The target is a bacterial DUF4143 domain-containing protein.

Target sequence: MDTLVGFMLEPWRESKKRKAIATGKFYFFDPGVVNFLAGIRVVDRHSNHFGNYFETLIGHELRAYLSYSRTFDDLTFWRTDTGFEVDYLVGNHTAIEVKSKSHVTKDDLKGLMALGEEGVFKHFIMVSHDEVEKNDSGIHIIHWSTFLKRLWEKGLGE

Starting binder: HLSAKERRERQKEKDLKQIQYFIDATEEVLKEQEESENPDLDFIEFLKLLLRMLRRRKREVEAQ

Predicted structure:
Amino acid sequence: MDTLVGFMLEPWRESKKRKAIATGKFYFFDPGVVNFLAGIRVVDRHSNHFGNYFETLIGHELRAYLSYSRTFDDLTFWRTDTGFEVDYLVGNHTAIEVKSKSHVTKDDLKGLMALGEEGVFKHFIMVSHDEVEKNDSGIHIIHWSTFLKRLWEKGLGE
Amino acid sequence: HLSAKERRERQKEKDLKQIQYFIDATEEVLKEQEESENPDLDFIEFLKLLLRMLRRRKREVEAQ
């Protein structure tokens, strides 16, 4: 279900090593988001509230890119019954986790690493506020603004 | 007794008003940040991204 400023993701259906949740995931900006954003001061950019809006906005950008580029890739998510999660899966080739944090830790990478064990995806990306671009455990850690710039300039490389 | 066409046009009008409300409010927050003595540059960039998304959505609805 697509609403004015929301969207639904279907779960990735090819998980074989772990049991994945089969229920869709909904992201949205409700009318109250503007009042929340206006109330944020110095801030709480790392709060769960801001993190949810940050993740949603990245999702909107991915959907716009996929539509504009006329790629046929589905945009899905992965969540296991044991609590591993990856926010955005593009086709069967690129997995993207989004964290509204200034410093990405090893614990933050566990969902992408667990997904890697499925043996399907080629590219693993952690999008955050961390300004240090690096690769850790086969995962490309990149600042959100650099990620979006490269997305629109070069695509996802698949 | 609204036709299917009339229902879509009324919904389109409601959607455009809602999108414009979000755009106007986001522009106000952005202006306050840009005029601040201690602007939060990361938040400013986030607000600009949000405005780009909202303006894109407005164009999509207008084209329906």

Everything reported here, structures and effects alike, was computed by modelling the complex and scoring its interface; nothing was measured.

### Candidate 1: positions 19 and 56

The first candidate paired two replacements in the binder: isoleucine 19 to tyrosine, on helix 1, and arginine 56 to asparagine, on helix 2. Ile19 had packed against the target's Leu4. Arg56 had formed a salt bridge with the target's Glu61 and rested on its Ala64.

The modelled interface deteriorated, so the starting design remained the current lead. Neither new side chain could be placed reliably. Asparagine carries no charge to pair with Glu61, which may have contributed.

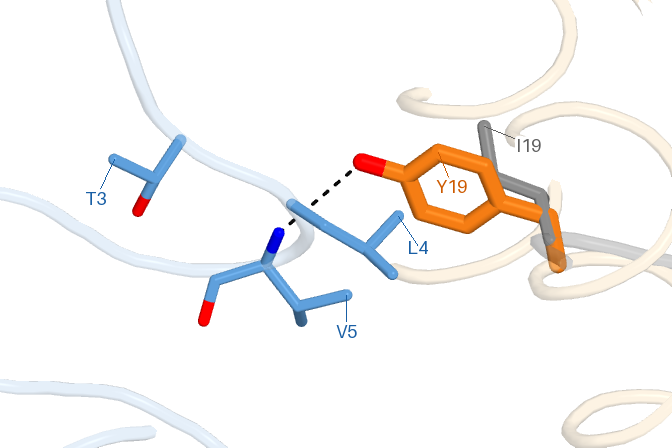
Isoleucine 19 to tyrosine, with the old side chain in gray, the new one in orange and the target's Thr3, Leu4 and Val5 in blue. In every panel, a dashed line is a polar contact in that particular model; some don't hold up in repeat predictions, and the text doesn't count them.

### Candidate 2: positions 15 and 18

Next came aspartate 15 to threonine and glutamine 18 to threonine, both on helix 1. Both old residues had packed on the target's Leu4.

The pair was predicted to be neutral, and the lead stood. Both threonines still touched Leu4, so the contacts hardly changed either.

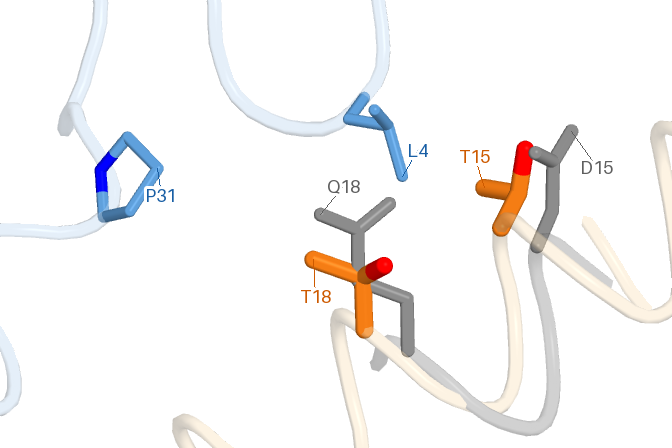
Aspartate 15 to threonine and glutamine 18 to threonine, near the target's Leu4 and Pro31.

### Candidate 3: positions 13 and 15

Aspartate 15 to threonine returned, now beside glutamate 13 to glutamine. Glu13, also on helix 1, had no steady contact with the target; Asp15 had packed on Leu4.

Predicted affinity stayed about where it was, and neither replacement was kept. Gln13 made no steady contact, and Thr15 only grazed Leu4. This edge of the interface seemed to tolerate small polar changes.

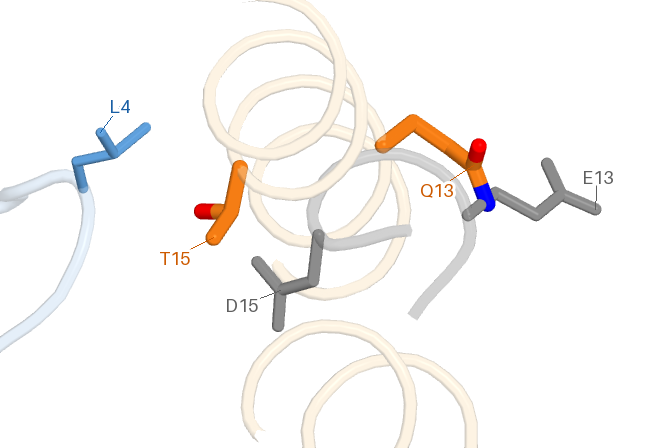
Glutamate 13 to glutamine and aspartate 15 to threonine, with the target's Leu4.

### Candidate 4: positions 45 and 53

Attention moved to helix 2, with glutamate 45 to lysine and methionine 53 to threonine. Glu45 had packed on the target's Trp144, and Met53 on its Phe29, Leu57 and His60.

No real change in the modelled interface followed, and the lead was retained. Lys45 still packed on Trp144. Thr53 kept Leu57 and His60 but lost Phe29, plausibly because threonine is shorter. The binder's Asp42 also came near the target's Glu131, a pairing of like charges.

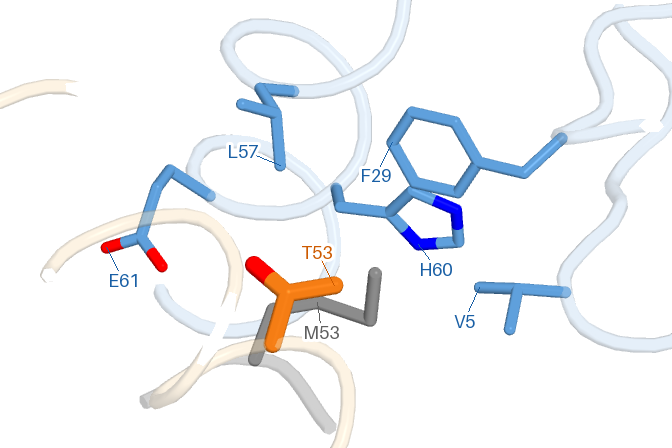
Methionine 53 to threonine, among the target's Phe29, Leu57, His60 and Glu61.

### Candidate 5: positions 53 and 57

Methionine 53 to threonine was tried again, this time with arginine 57 to methionine, further along helix 2. Met53 had the contacts just described; Arg57 had hydrogen-bonded to the backbone of the target's Leu4.

Again the result was predicted to be neutral, and nothing carried forward. Thr53 now hydrogen-bonded to Glu61 while still touching Leu57 and His60. Met57 gave up the backbone bond but packed on the target's Val5 and His60, a nonpolar exchange that may have offset the loss.

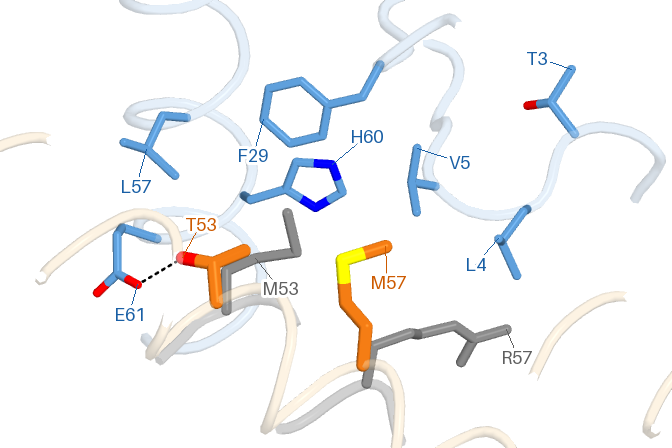
Methionine 53 to threonine and arginine 57 to methionine, near the target's Leu4, Val5, His60 and Glu61.

### Candidate 6: positions 19 and 22

Back on helix 1, the replacements were isoleucine 19 to tryptophan and phenylalanine 22 to methionine. Ile19 had packed on Leu4, and Phe22 on the target's Pro31 and Val34.

Predicted affinity neither rose nor fell noticeably, so the lead was unchanged. Trp19 held Leu4, while Met22 kept Val34 but not Pro31. The binder's Gln18 lost Leu4, and its Arg57 gained a hydrogen bond to His60. These mixed changes fit a level result.

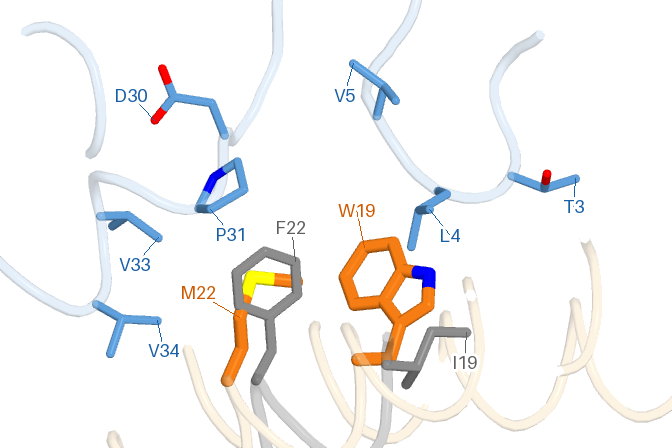
Isoleucine 19 to tryptophan and phenylalanine 22 to methionine, near the target's Leu4, Pro31 and Val34.

### Candidate 7: positions 22 and 53

Phenylalanine 22 to methionine reappeared, joined by methionine 53 to valine. Phe22 had touched Pro31 and Val34; Met53 had touched Phe29, Leu57 and His60.

This time predicted affinity rose, and both replacements entered the current lead. Met22 kept both partners, and Val53 kept Leu57 and His60. Elsewhere, the binder's Gln18 reached Pro31 and its Tyr21 hydrogen-bonded to Asn35, though Asp42 lost its bond to His129 and sat near Glu131. The added contacts may have helped; the share due to each replacement is unknown.

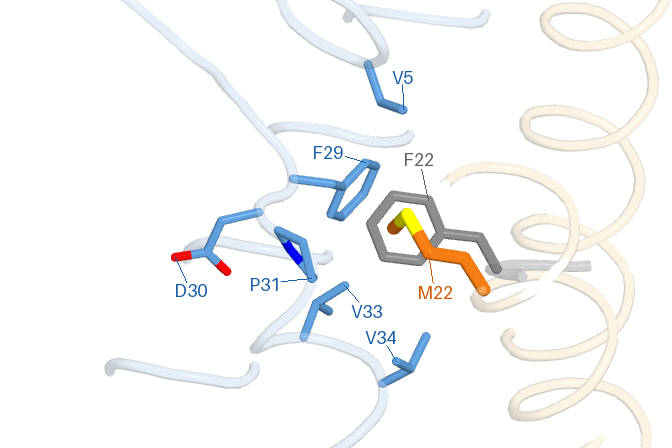
Phenylalanine 22 to methionine, with the target's Pro31 and Val34.

### Candidate 8: positions 49 and 57

Two helix 2 replacements followed: leucine 49 to valine and arginine 57 to glutamine. Leu49 had packed on the target's Leu57, Glu61, Trp144 and Leu148. Arg57 had bonded to the Leu4 backbone.

The pair was predicted to stabilize the complex by a large margin, and both were adopted. Yet Val49 kept only Leu57 and Trp144, while Gln57 packed on Val5 instead of bonding to Leu4. The likelier gain lay nearby: the binder's Asp42 now hydrogen-bonded to His143 and Trp144 and no longer crowded Glu131.

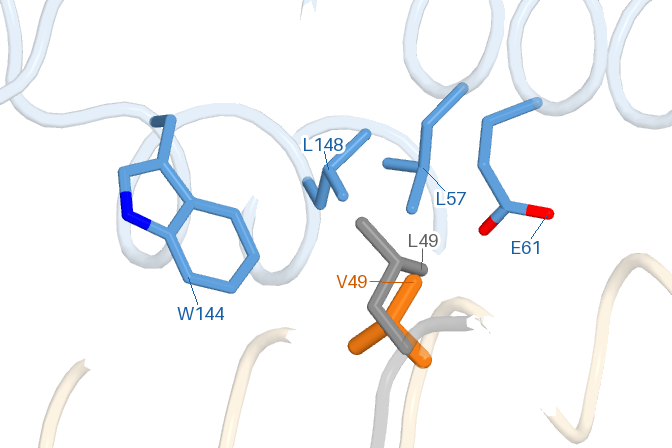
Leucine 49 to valine, with the target's Leu57, Glu61, Trp144 and Leu148.

### Candidate 9: positions 42 and 52

Now aspartate 42 became asparagine and arginine 52 became tyrosine, both on helix 2. Asp42 had a salt bridge with the target's Arg45 and hydrogen bonds to His143 and Trp144; Arg52 had a salt bridge with Glu61.

The modelled interface deteriorated sharply, and the lead was kept. The binder shifted on the target. Asn42 hydrogen-bonded only to His129, and Tyr52 packed on Glu61, Trp144 and Leu148. Two salt bridges had gone, a plausible cost of swapping charged side chains for neutral ones.

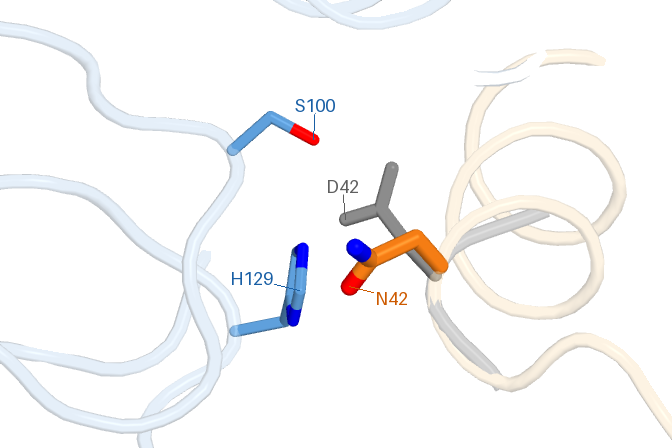
Aspartate 42 to asparagine, with the old binder laid onto the new pose, near the target's Ser100 and His129.

### Candidate 10: positions 18 and 25

On helix 1, glutamine 18 was changed to phenylalanine and alanine 25 to serine. Gln18 had packed on Leu4 and Pro31, Ala25 on Val34.

The modelled interface held level, and neither replacement was carried forward. Phe18 and Ser25 kept the same partners as their predecessors, which fits the small effect.

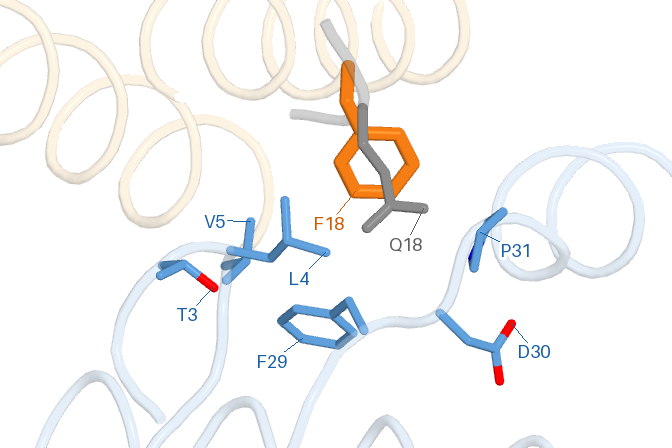
Glutamine 18 to phenylalanine, near the target's Leu4 and Pro31.

### Candidate 11: positions 42 and 57

Position 42 came up again, as aspartate to glutamine, together with glutamine 57 to leucine. Asp42 had its Arg45 salt bridge and its bonds to His143 and Trp144; Gln57 had packed on Val5.

Predicted affinity fell, leaving the lead in place. Gln42 hydrogen-bonded to Glu131 instead, while Leu57 packed on Val5 and His60. Losing the negative charge opposite Arg45 is the likelier cause, though the two replacements were not separated.

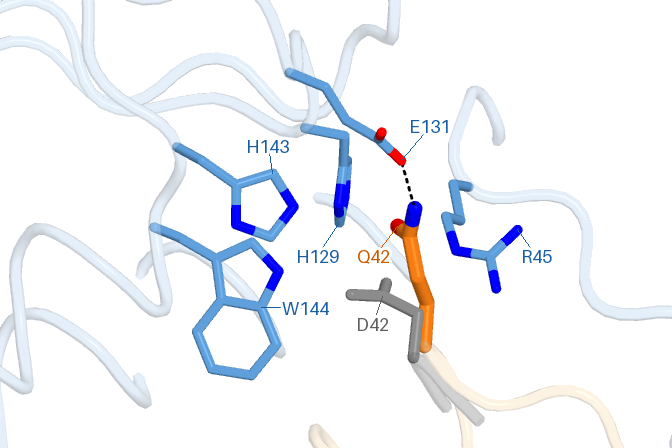
Aspartate 42 to glutamine, near the target's Arg45, Glu131, His143 and Trp144.

### Candidate 12: positions 46 and 56

Phenylalanine 46 to leucine was combined with arginine 56 to tyrosine. Phe46 had packed on the target's Phe50, Tyr53, Phe54, Leu57 and Trp144. Arg56 had its salt bridge with Glu61 and its contact with Ala64.

The combination was predicted to destabilize the complex severely and was dropped. Leu46 lost Tyr53, and Tyr56 had no steady contact at all. A smaller, non-aromatic side chain and a missing charge could each have contributed.

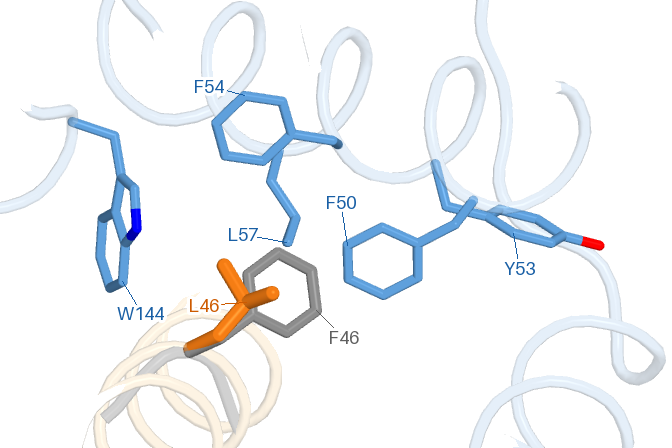
Phenylalanine 46 to leucine, among the target's Phe50, Tyr53, Phe54, Leu57 and Trp144.

### Candidate 13: positions 25 and 26

Here alanine 25 became glutamine and threonine 26 became isoleucine, neighbors on helix 1. Ala25 had packed on Val34, which Thr26 only brushed.

The outcome was predicted to be neutral, and the lead stayed. Gln25 and Ile26 both packed on Val34. The extra nonpolar contact from Ile26 brought no visible benefit.

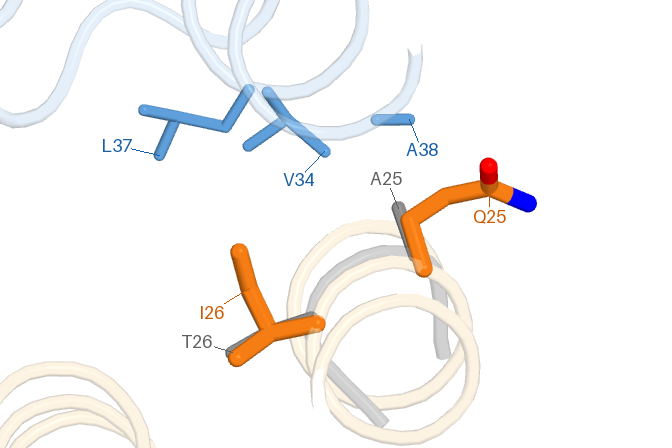
Alanine 25 to glutamine and threonine 26 to isoleucine, near the target's Val34, Leu37 and Ala38.

### Candidate 14: positions 42 and 45

Aspartate 42 to leucine was paired with glutamate 45 to tyrosine. Asp42 had the polar contacts with Arg45, His143 and Trp144; Glu45 had packed on Trp144.

These replacements were predicted to be strongly deleterious, and neither was kept. Leu42 packed only on His143, and Tyr45 on Trp144 and Ser145. Leucine cannot replace a salt bridge or hydrogen bonds, a probable part of the loss.

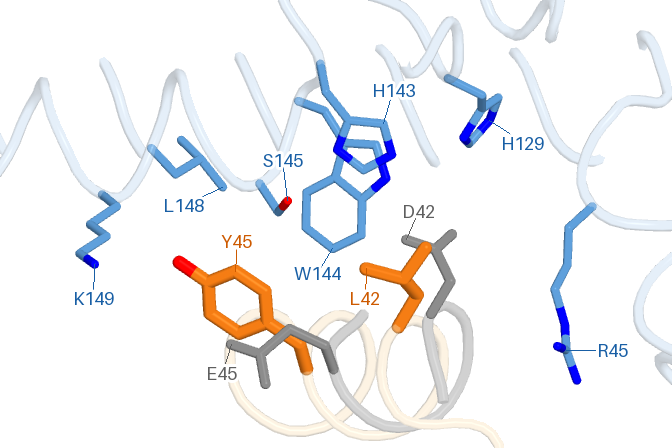
Aspartate 42 to leucine and glutamate 45 to tyrosine, near the target's Arg45, His143, Trp144 and Ser145.

### Candidate 15: positions 25 and 46

Alanine 25 to isoleucine came with phenylalanine 46 to tyrosine. Ala25 had touched Val34; Phe46 had occupied its largely aromatic surroundings, including Tyr53.

Predicted affinity dropped, and the lead did not change. Ile25 still packed on Val34. Tyr46 kept Phe50, Phe54, Leu57 and Trp144 and hydrogen-bonded to the backbone of Tyr53. The added hydroxyl may have suited this mostly nonpolar site poorly.

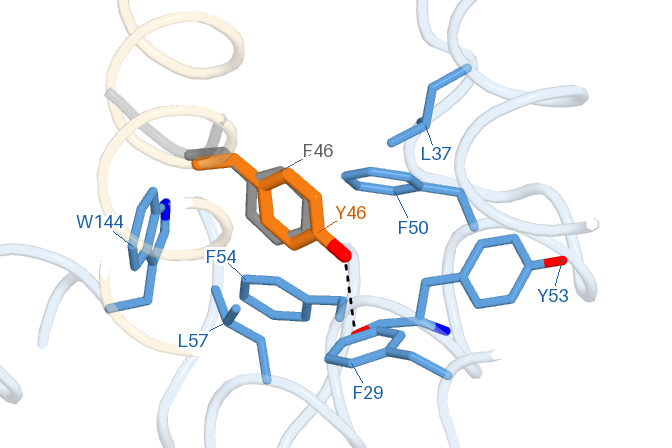
Phenylalanine 46 to tyrosine, among the target's Phe50, Tyr53, Phe54, Leu57 and Trp144.

### Candidate 16: positions 32 and 56

Glutamate 32 to valine, on helix 1, joined arginine 56 to phenylalanine. Glu32 had barely met the target's Ala38, while Arg56 had paired with Glu61 and packed on Ala64.

A large deterioration was predicted, and both replacements were set aside. Neither new residue made a steady contact. Loss of the charge pair with Glu61 is the more plausible reason.

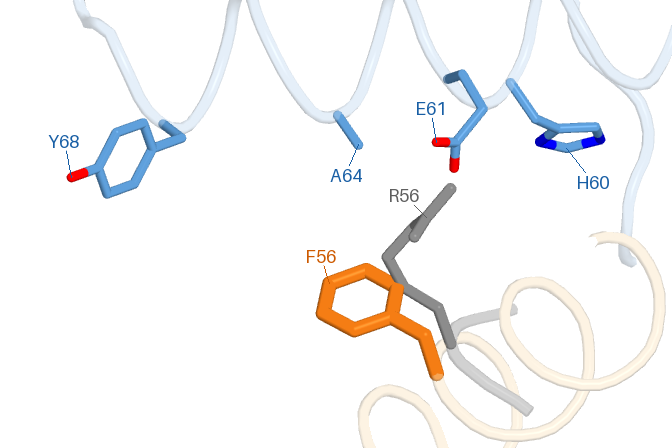
Arginine 56 to phenylalanine, near the target's Glu61 and Ala64.

### Candidate 17: positions 26 and 57

Threonine 26 to alanine was tried with glutamine 57 to tyrosine. Thr26 had only brushed Val34, and Gln57 had packed on Val5.

The modelled interface improved, and both replacements joined the lead. Ala26 still only brushed Val34. Tyr57 packed on Val5 and also hydrogen-bonded to the Leu4 backbone, a combination tyrosine's aromatic ring and hydroxyl make possible, and perhaps the source of the gain.

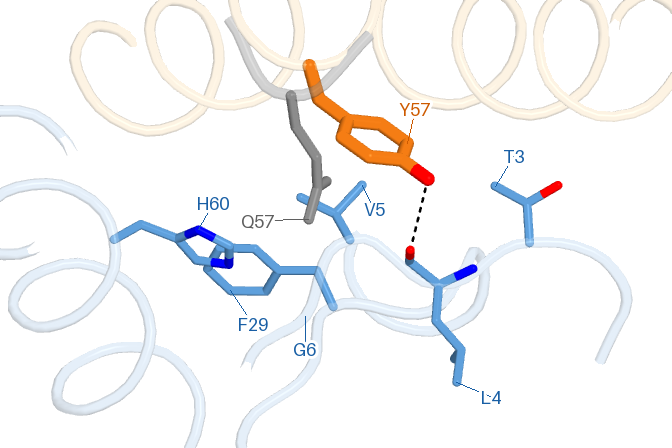
Glutamine 57 to tyrosine, near the target's Leu4 and Val5.

### Candidate 18: positions 42 and 53

Aspartate 42 to serine was paired with valine 53 to asparagine. Asp42 now had its Arg45 salt bridge and hydrogen bonds to His129, His143 and Trp144; Val53 had packed on Phe29 and His60.

The complex was predicted to be greatly destabilized, and the lead was left as it was. Ser42 scarcely touched Arg45, His143 and Trp144, while Asn53 hydrogen-bonded to Glu61. Serine is small and uncharged, which fits the lost contacts.

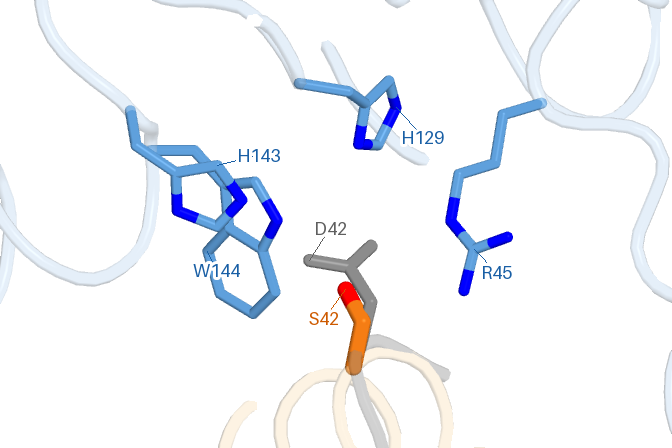
Aspartate 42 to serine, near the target's Arg45, His129, His143 and Trp144.

### The design that remained

The overall best was candidate 17, predicted to be far better than the start. It carried phenylalanine 22 to methionine, threonine 26 to alanine, leucine 49 to valine, methionine 53 to valine and, at position 57, arginine to tyrosine by way of glutamine.

Final binder: HLSAKERRERQKEKDLKQIQYMIDAAEEVLKEQEESENPDLDFIEFLKVLLRVLRRYKREVEAQ

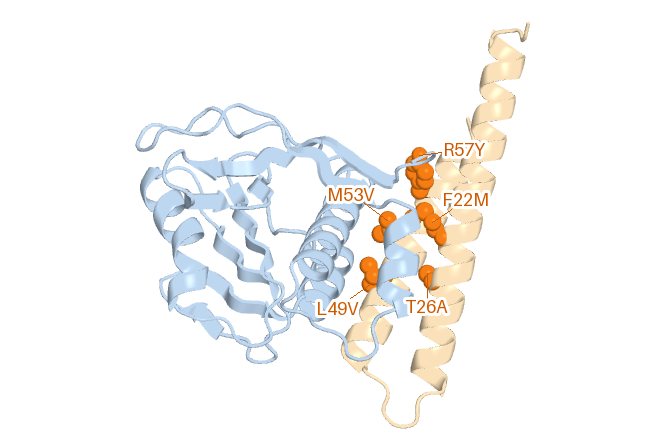
The whole final complex, with the target in pale blue, the binder in pale orange and the side chains that differ from the start as orange spheres.

### What this target wants from a binder

The predictions favor a helix 2 that joins a nonpolar core to well-placed charges. At position 42 they favor aspartate, facing the target's Arg45, His129, His143 and Trp144. Asparagine, glutamine, leucine and serine all came with losses, though each had a partner replacement.

Position 46 favored phenylalanine among Phe50, Tyr53, Phe54, Leu57 and Trp144; leucine and tyrosine both came with declines. Position 56 favored arginine, opposite Glu61, over asparagine, tyrosine or phenylalanine. Arginine 52 meets the same glutamate, but its one replacement was tested alongside a change at 42.

Valine at 49 and 53 belonged to improving pairs, so a modest nonpolar side chain is a reasonable choice there. Threonine at 53 was neutral. Position 57 accepted several side chains, with tyrosine in the best design, touching Val5 and the Leu4 backbone.

Helix 1 was more forgiving. Changes at 15, 18 and 25 were mostly neutral, and methionine at 22 was acceptable. The main things to avoid are removing the charges at 42 and 56, and shrinking the aromatic side chain at 46 or making it more polar.